# Redesigning a Two-Helix Binder Against a Ladderlectin-like Protein

## The target and the starting design

The target is a ladderlectin-like protein from Percomorphaceae, a large group of bony fishes; the sequence used may be one domain of it.

Target sequence: MFAGCTTGWTQFNGKCYIYEPRSMTYAEAEKNCQNKGANLASVHSDEEYKHLQNVVYQATNANGQAWIGGSDCQQKGVWFWSDGTTFDYAKWCRGQPDNFGGNQGCAYMNYGDYDCLDWDDGICATLFPSVCIKRP

The binder is a minibinder of 89 residues, built mainly from two helices.

Starting design: QLTPEEKLRKLERRFKLFEEQNDELRRALREARSRDGRRPAAIASLLRATSANAYFIYQMLLKLEEDYGMRGNAEFQSLSEKVIAFLAQ

The predicted pose of the binder on its target:
């Protein structure tokens, strides 16, 4: 009964998740999550990622692309989660992150090419929906 | 590493996304001028973002040609023409 998540958020493993359907840049999406007391979602296990994919699927009935909280904009190849948790897990699609063209630095889920629904590094100004995460 | 053909498909998919978003934002801007709840300035800012993103696709196409010699590839030429035409508008 006392799950600690407010209406509209889904609970998994002691954390609360919500899908934001408005397409935004990575920075706008992180700020939007922060305005809700949250951050863009971090991912630390296969189980957490499966839940994240389910959040997107239940909201849209599709495996749509969405921002998650990973970036390497401070130093290429050094990834951080925007929520400050350790970047100790990754599920990159084959060949990713590739920083192709030198202008990619933000992680999104459900890449979608070559039947891969895992992560790609994208242009941070791309407009995607997103998933926010907060602790109860 | 992705093959050059896989990189080209990645760029094509991203450009198509930016094109679709640009079209939707242009329609939204027209509607905003008839009193909706969104401000035209915010929509115009998002439109500029889609144009900037398309420019990054163009730069990536230039690098793909430099790295792999894609000039004879019909899909590469078609995408390059579409991106250039989009940026010229």
């Amino acid at each position: 009964m006392f799950a600690g998540c407010t209406t509209g958020w889904t609970q998994f493993n002691g954390k609360c998740y919500i899908y934001e359907p408005r397409s935004m840049t990575y920075a706008e999406a992180e700020k939007n999550c922060q305005n809700k007391g949250a951050n863009l979602a971090s991912v630390h296990s296969d189980e957490e990622y499966k839940h994240l994919q389910n959040v997107v699927y239940q909201a849209t009935n599709a495996n749509g692309q969405a921002w998650i909280g990973g970036s390497d904009c401070q130093q290429k190849g050094v990834w951080f989660w925007s929520d400050g948790t350790t970047f100790d897990y990754a599920k990159w699609c084959r060949g990713q992150p590739d920083n192709f063209g030198g202008n990619q630095g933000c992680a999104y889920m459900n890449y979608g090419d070559y039947d891969c629904l895992d992560w790609d590094d994208g242009i941070c100004a791309t407009l995607f929906p997103s998933v926010c995460i907060k602790r109860p | 590493q992705l093959t050059p053909e896989e990189k080209l498909r990645k760029l094509e998919r991203r450009f198509k996304l930016f094109e679709e978003q640009n079209d939707e934002l242009r329609r939204a801007l027209r509607e905003a001028r008839s009193r909706d709840g969104r401000r035209p300035a915010a929509i115009a800012s998002l439109l500029r973002a889609t144009s900037a993103n398309a420019y990054f696709i163009y730069q990536m196409l230039l690098k793909l040609e430099e790295d792999y010699g894609m000039r004879g590839n019909a899909e590469f030429q078609s995408l390059s023409e579409k991106v250039i035409a989009f940026l010229a508008q």

Structures and binding effects alike are computed, taken from a structure prediction model's scoring of the interface; nothing here is measured.

In the starting model, helix 1 supplies most of the contacts. Its interface residues recur every three or four positions, as expected when one face of a helix lies against a surface. Near its beginning, Glu6 forms a salt bridge with the target's Arg94, and Lys10 pairs with the target's Asp98 and Asp120. Further along, Arg14 also reaches Asp120, while Leu17, Phe18 and Gln21 meet the target's Phe128, Thr126 and Leu127. Helix 2 adds Asn53, which hydrogen-bonds to the backbone of the target's Ala125, and Phe56, Met60 and Leu64, which lie against Asn103, Ile123 and Phe100.

The target site is therefore mixed: acidic patches sit beside greasy and aromatic ones. Each trial below changes one or two binder residues and is compared with the parent, the best design so far. The starting design is the first parent.

## Trial 1: Glu6Tyr

Taken on its own, Glu6Tyr is predicted to disfavor binding, so the parent stays. In the parent, Glu6 on helix 1 forms a salt bridge with the target's Arg94 and rests against its Tyr114. The model does not settle Tyr6 in a clear position. A likely reason is charge: tyrosine is neutral and cannot replace glutamate's ionic pairing with arginine.

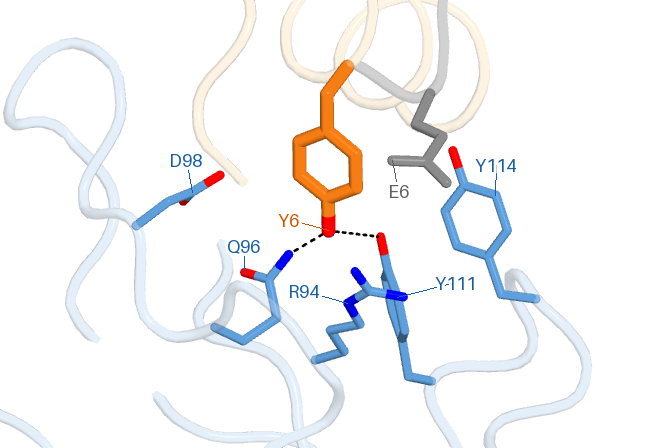
Close-up of Glu6Tyr, with the old side chain in gray, the new one in orange and target residues, including Arg94 and Tyr114, in blue. Here and below, any dashes link polar atoms that lie close in one sampled model; the text goes by what most predictions agree on, which may be fewer bonds.

## Trial 2: Phe56His

Binding by the Phe56His variant is predicted to resemble that of the parent, which is kept. Phe56, on helix 2, lies against the target's Asn103 and Ile123. His56 keeps both contacts and adds a hydrogen bond to Asn103. Histidine is smaller and more polar than phenylalanine, so the new bond may simply offset some lost greasy contact.

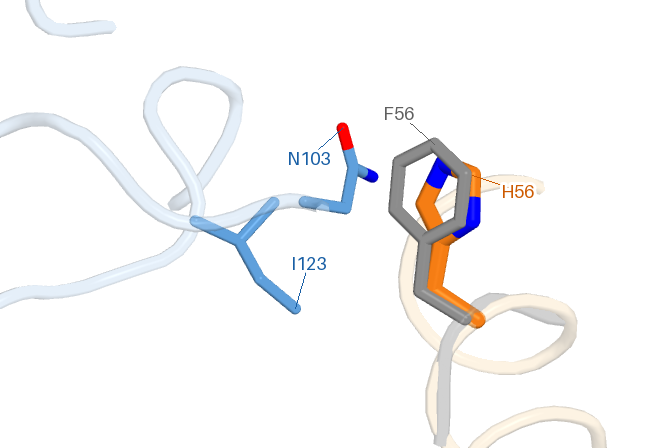
Close-up of Phe56His beside the target's Asn103 and Ile123.

## Trial 3: Arg14Lys + Asn53Phe

Carrying Arg14Lys + Asn53Phe, the binder is predicted to form a weaker interaction with the target than the parent does, and the parent stays. Arg14, on helix 1, makes a salt bridge with the target's Asp120 and hydrogen bonds to Gln104 and the backbone of Asp121. Asn53, on helix 2, hydrogen-bonds to the backbone of Ala125. Neither replacement is placed with confidence. Phenylalanine's side chain cannot hydrogen-bond as asparagine's does, which may contribute, but the trial cannot divide the loss between the two mutations.

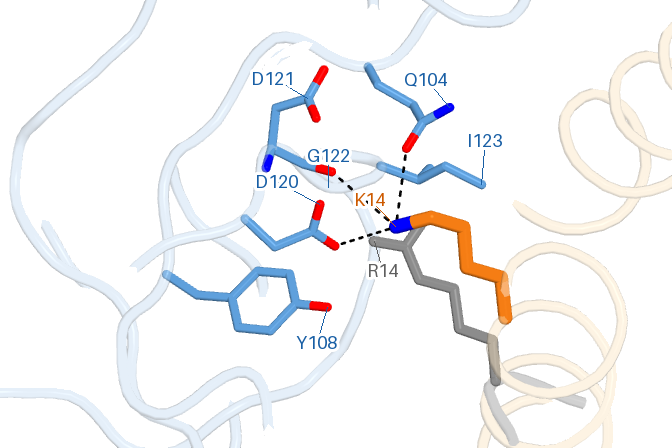
Close-up of Arg14Lys near the target's Gln104, Asp120 and Asp121.

## Trial 4: Leu25Trp

With Leu25Trp, the binder is likely a poorer one than the parent, which therefore remains. Leu25 sits toward the far end of helix 1's contact face and only grazes the target's Leu127. Trp25 has no well-defined position in the model. So little contact is at stake that its loss hardly explains the result; tryptophan's much greater bulk may be difficult to accommodate here.

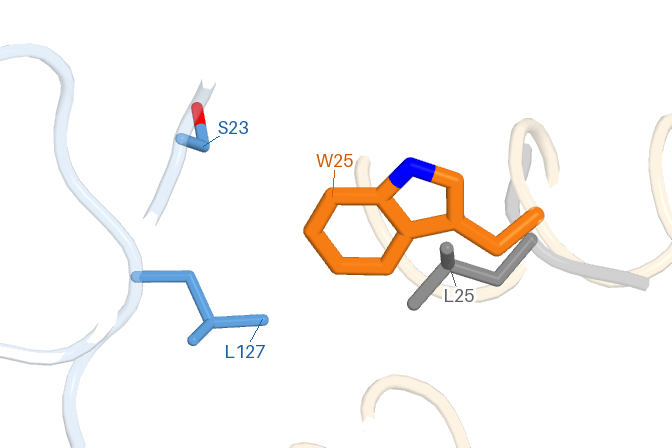
Close-up of Leu25Trp near the target's Ser23 and Leu127.

## Trial 5: Glu5Met + Arg13Gln

With Glu5Met + Arg13Gln, predicted binding deteriorates versus the parent, and neither mutation is kept. Both positions are on helix 1. Glu5 has no lasting contact with the target, whereas Arg13 lies against the target's Asp113. The model is unsure where either new side chain goes. Glutamine lacks arginine's positive charge, a plausible handicap beside an aspartate, though the effect of Glu5Met is not separated out.

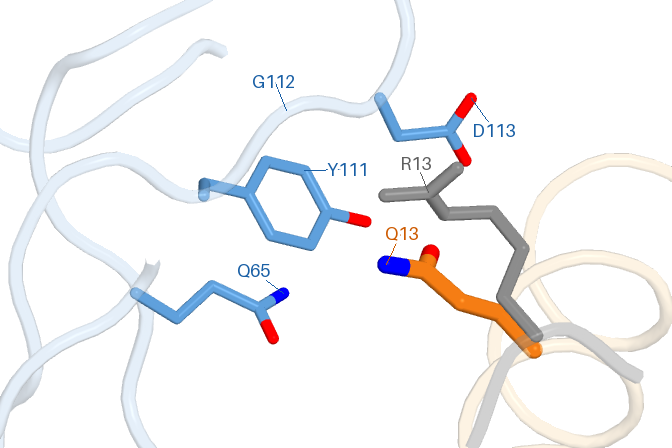
Close-up of Arg13Gln near the target's Tyr111 and Asp113.

## Trial 6: Arg9Gln

Taken on its own, Arg9Gln appears to be binding-neutral in the prediction, and the parent stands. Arg9, on helix 1, just touches the target's Tyr114, and Gln9 makes no lasting contact at all. With this parent, the mutation has little interaction to remove, which probably accounts for the small effect.

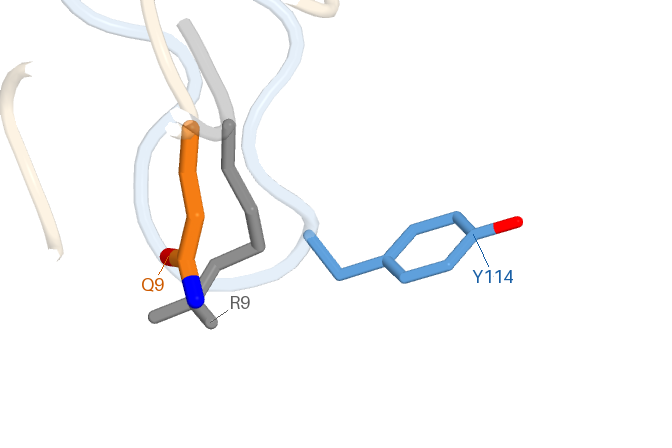
Close-up of Arg9Gln near the target's Tyr114.

## Trial 7: Arg14Phe + Arg48Ser

Binding by the Arg14Phe + Arg48Ser variant is predicted to surpass that of the parent, so this variant becomes the new parent. Position 14 gives up its salt bridge with the target's Asp120 and its hydrogen bonds to Gln104 and the backbone of Asp121. Phe14 instead nestles against Tyr108 and Thr126. Nearby, the binder's Lys10 gains hydrogen bonds to Gln104 and the backbone of Asp121, and Arg9 now meets Asp113. Position 48, on helix 2, touches nothing on the target before or after. An aromatic side chain beside Tyr108 may suit this spot, but the two mutations are tested only together.

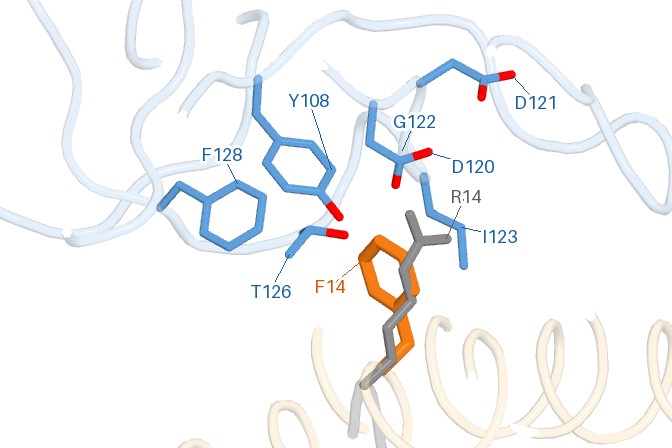
Close-up of Arg14Phe near the target's Tyr108, Asp120 and Thr126.

## Trial 8: Lys10Ala + Thr50Arg

Carrying Lys10Ala + Thr50Arg, the binder is predicted to form a far weaker interaction with the target than the parent does, and the parent stays. Lys10, on helix 1, forms salt bridges with the target's Asp98, Asp120 and Asp121, as well as hydrogen bonds to Gln96, Gln104 and the backbone of Asp121. Thr50, on helix 2, merely grazes Leu127. Neither new residue is placed clearly. Alanine has neither charge nor a polar side chain, so the loss of Lys10's network is a likely contributor, though the pair is not untangled.

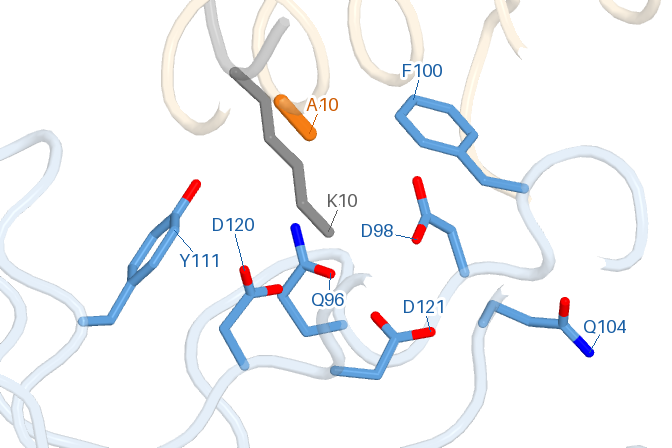
Close-up of Lys10Ala near the target's Asp98, Asp120 and Asp121.

## Trial 9: Phe18Tyr

With Phe18Tyr, the binder is likely a better one than the parent, and the mutation is carried forward. Phe18, on helix 1, rests against the target's Ile123 and Thr126. Tyr18 keeps Thr126, adds a hydrogen bond to it and lets go of Ile123; the binder's Phe14 also gains contact with Phe128. Tyrosine retains the aromatic ring while adding a polar hydroxyl, a reasonable match for threonine.

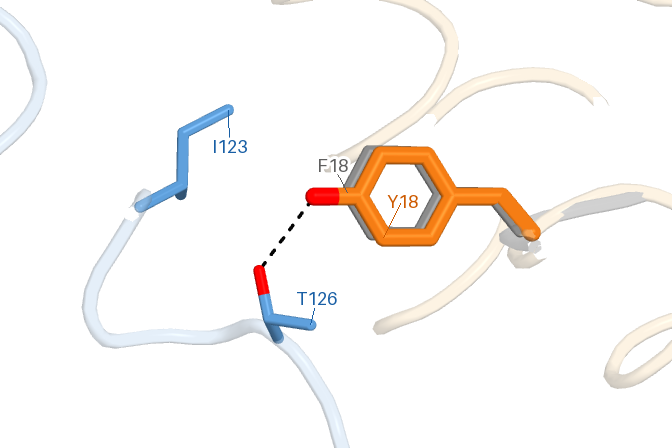
Close-up of Phe18Tyr beside the target's Ile123 and Thr126.

## Trial 10: Lys10Ser + Arg13Asn

With Lys10Ser + Arg13Asn, predicted binding deteriorates sharply versus the parent, which is retained. Lys10 still holds its network with the target's acidic residues, and Arg13 now hydrogen-bonds to the backbone of Tyr111 while lying against Asp113. Both replacements lack a clear modelled position. Two positive charges disappear from an acidic region, probably a costly change, but the share due to each is unknown.

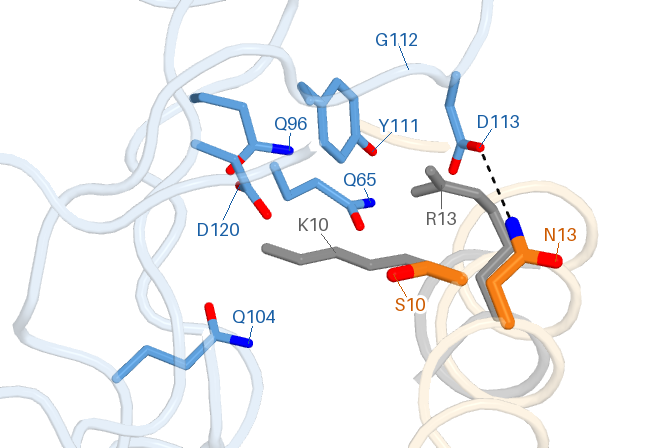
Close-up of Lys10Ser + Arg13Asn near the target's Gln96, Tyr111, Asp113 and Asp120.

## Trial 11: Arg39Glu + Phe56Glu

Taken together, Arg39Glu + Phe56Glu appear to favor binding in the prediction, and both enter the new parent. Position 39, on helix 2, has no lasting target contact with either residue. Position 56 exchanges greasy contact with the target's Ile123 for a hydrogen bond to Asn103. Elsewhere, the binder's Leu2 reaches Asp98 and Met60 reaches Gln104. A polar side chain plausibly suits Asn103, but neither mutation can claim the gain alone.

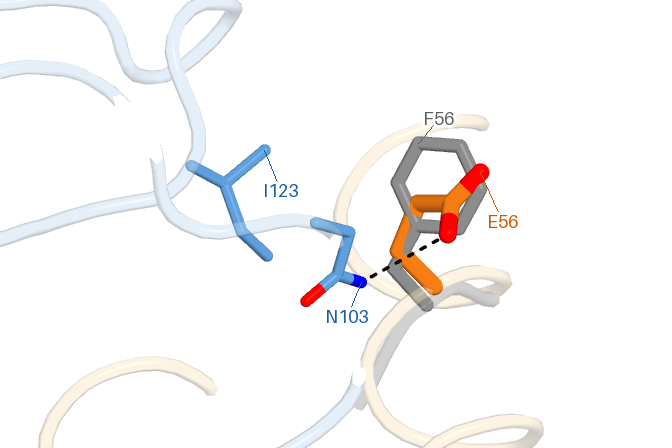
Close-up of Phe56Glu beside the target's Asn103 and Ile123.

## Trial 12: Lys10Asp + Asn53Leu

Binding by the Lys10Asp + Asn53Leu variant is predicted to trail that of the parent by a wide margin, so the parent stays. Asp10 loses the lysine's salt bridges, contacts Tyr111 instead and lies close to the target's Asp120. Leu53 gives up the hydrogen bond to the backbone of Ala125 but touches Ile123, Ala125 and Thr126. Contacts by the binder's Leu2 and Arg9 disappear too, as does Arg13's salt bridge with Asp113. Repulsion between like charges at position 10 is a likely contributor, though Asn53Leu may also matter.

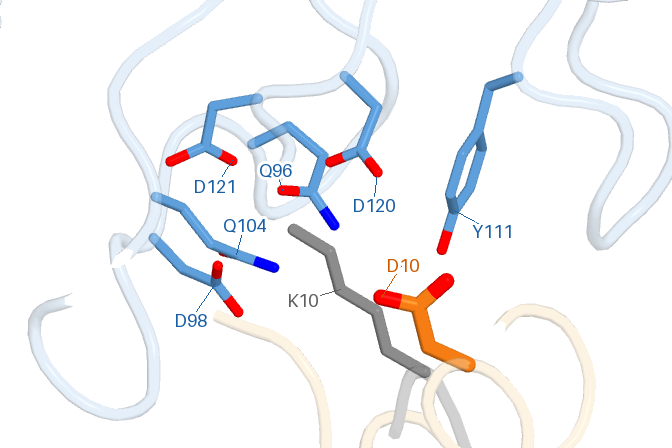
Close-up of Lys10Asp near the target's Asp98, Tyr111 and Asp120.

## Trial 13: Ala49Ile

Carrying Ala49Ile, the binder is predicted to form a stronger interaction with the target than the parent does, and the variant becomes the new parent. Ala49, on helix 2, makes no lasting contact. Ile49 reaches the target's Thr25, Ala125 and Leu127. The larger greasy side chain probably helps by covering a surface that alanine is too small to reach.

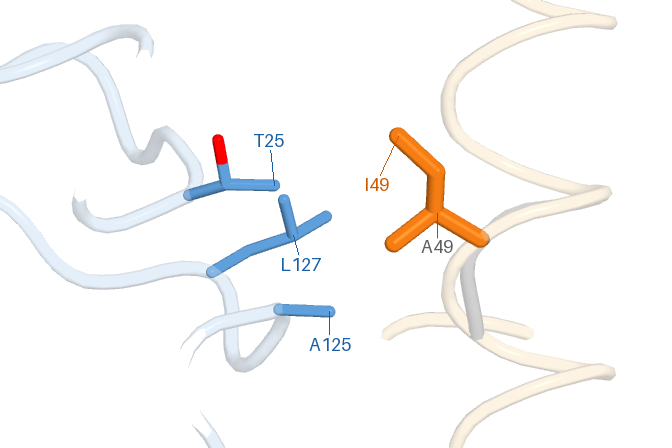
Close-up of Ala49Ile near the target's Thr25, Ala125 and Leu127.

## Trial 14: Arg30Ala

With Arg30Ala, the binder is likely on par with the parent, which is kept. Position 30, on helix 1, has no lasting target contact before or after the mutation. That fits the absence of a clear effect.

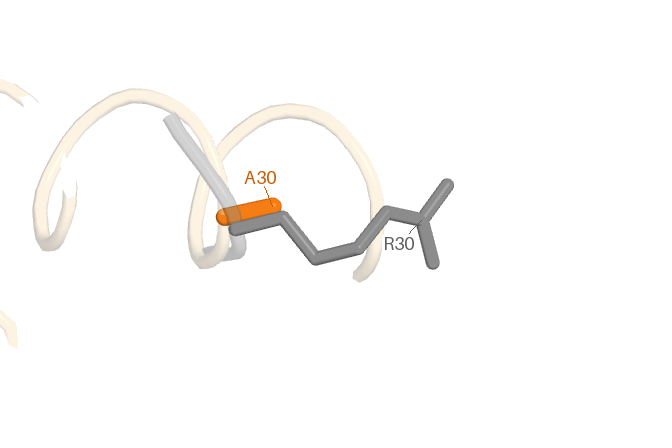
Close-up of Arg30Ala, with no target residue near enough to be drawn.

## Trial 15: Gln1Gly

With Gln1Gly, predicted binding holds steady versus the parent, and the parent remains. Residue 1 lies in the loop before helix 1 and only brushes the target's Gly95, whether it is glutamine or glycine. There is little side-chain interaction to lose.

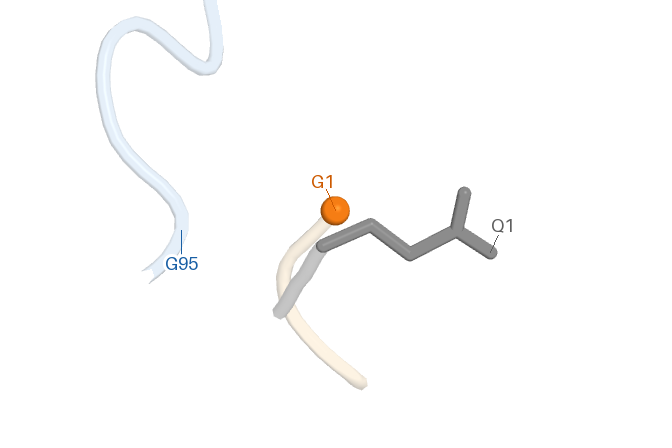
Close-up of Gln1Gly near the target's Gly95.

## Trial 16: Leu11Tyr + Ile49Val

Taken together, Leu11Tyr + Ile49Val appear to disfavor binding in the prediction, so the parent stays. On helix 1, Tyr11 makes fuller contact with the target's Phe100 than Leu11 does. On helix 2, Val49 keeps Ala125 and Leu127 but loses Thr25, consistent with its smaller size. Around them, Lys7 loses Phe100, Lys10 loses its hydrogen bond to Gln104 and Arg13 loses its salt bridge with Asp113. These losses may outweigh the new contacts, but the mutations' separate effects are unknown.

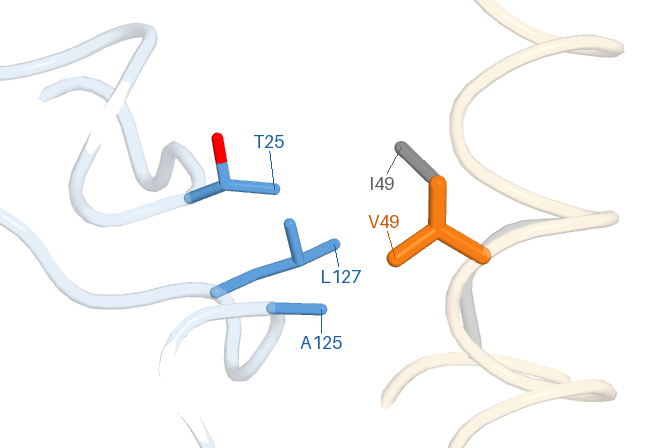
Close-up of Ile49Val near the target's Thr25, Ala125 and Leu127.

## Trial 17: Phe14Arg + Lys63Arg

Binding by the Phe14Arg + Lys63Arg variant is predicted to trail that of the parent, which stands. Arg14 recovers the salt bridge with the target's Asp120 and the hydrogen bonds to Gln104 and the backbone of Asp121, but gives up Tyr108 and Thr126. On helix 2, Arg63 gains a hydrogen bond to the backbone of Gly101 and loses contact with Phe100. Lys10 also loses its bond to the backbone of Asp121, perhaps because two basic side chains now compete for the same area. The result agrees with Trial 7 in favoring phenylalanine at position 14, although both trials pair it with another change.

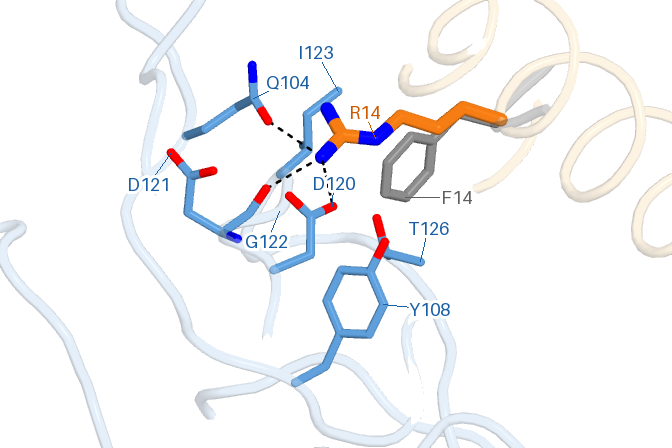
Close-up of Phe14Arg near the target's Gln104, Tyr108, Asp120 and Thr126.

## Trial 18: Gln1Gly + Ser45Arg

Carrying Gln1Gly + Ser45Arg, the binder is predicted to form an interaction with the target that matches the parent's, and the parent is unchanged. Gly1 again only brushes the target's Gly95. Ser45, on helix 2, has no lasting contact, while Arg45 forms a salt bridge with the target's Glu28. The contacts do not explain why this added pairing brings no predicted gain.

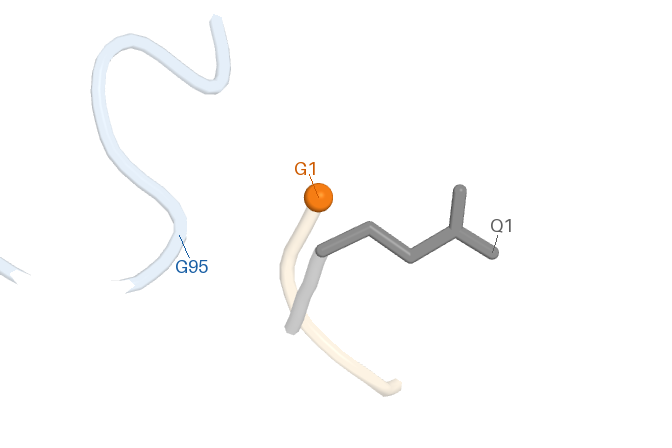
Close-up of Gln1Gly near the target's Gly95.

## The final design

The best design of the run is the parent established in Trial 13. It carries Arg14Phe, Phe18Tyr, Arg39Glu, Arg48Ser, Ala49Ile and Phe56Glu, and its predicted binding is far better than that of the starting design.

Final design: QLTPEEKLRKLERFFKLYEEQNDELRRALREARSRDGREPAAIASLLSITSANAYEIYQMLLKLEEDYGMRGNAEFQSLSEKVIAFLAQ

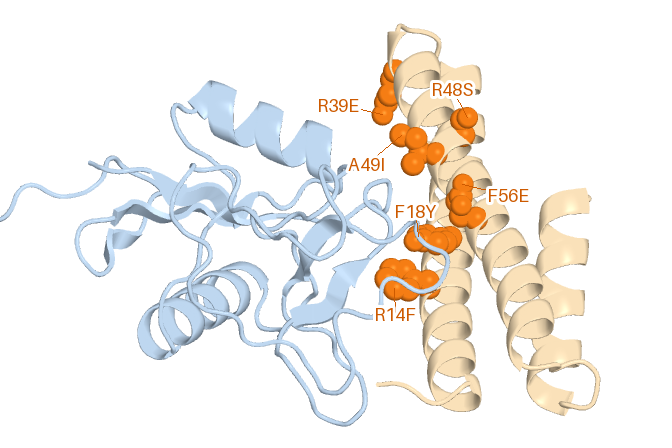
The whole final complex, with the target in pale blue, the binder in pale orange and side chains that differ from the starting design as orange spheres.

## What this target wants from a binder

The predictions favor a long, positively charged residue at position 10, facing the target's Asp98, Asp120 and Asp121. Alanine, serine and aspartate there all accompany large predicted losses, though each arrives with a second mutation. Arginine at 13 also appears useful beside Asp113, with the same caution. At position 6, negative charge suits Arg94, and tyrosine is a poor substitute.

Along the middle of helix 1, the predictions favor aromatic residues: phenylalanine at 14, near Tyr108 and Thr126, and tyrosine at 18, where it can also hydrogen-bond to Thr126. Only the preference at 18 is isolated by a single mutation. Position 14 also shows that more salt bridges and hydrogen bonds need not mean better predicted binding.

On helix 2, isoleucine at 49 is favored over alanine because it reaches the greasy patch around Ala125 and Leu127; valine may fall short. Asparagine at 53 seems worth keeping for its bond to the backbone of Ala125, since both greasy replacements occur in weaker variants, again alongside other changes. Position 56 tolerates histidine and accepts glutamate, so a polar partner for Asn103 is reasonable.

The main things to avoid are removing or reversing the positive charge at 10 and forcing tryptophan in at 25. Positions 1 and 30 offer little leverage in these predictions.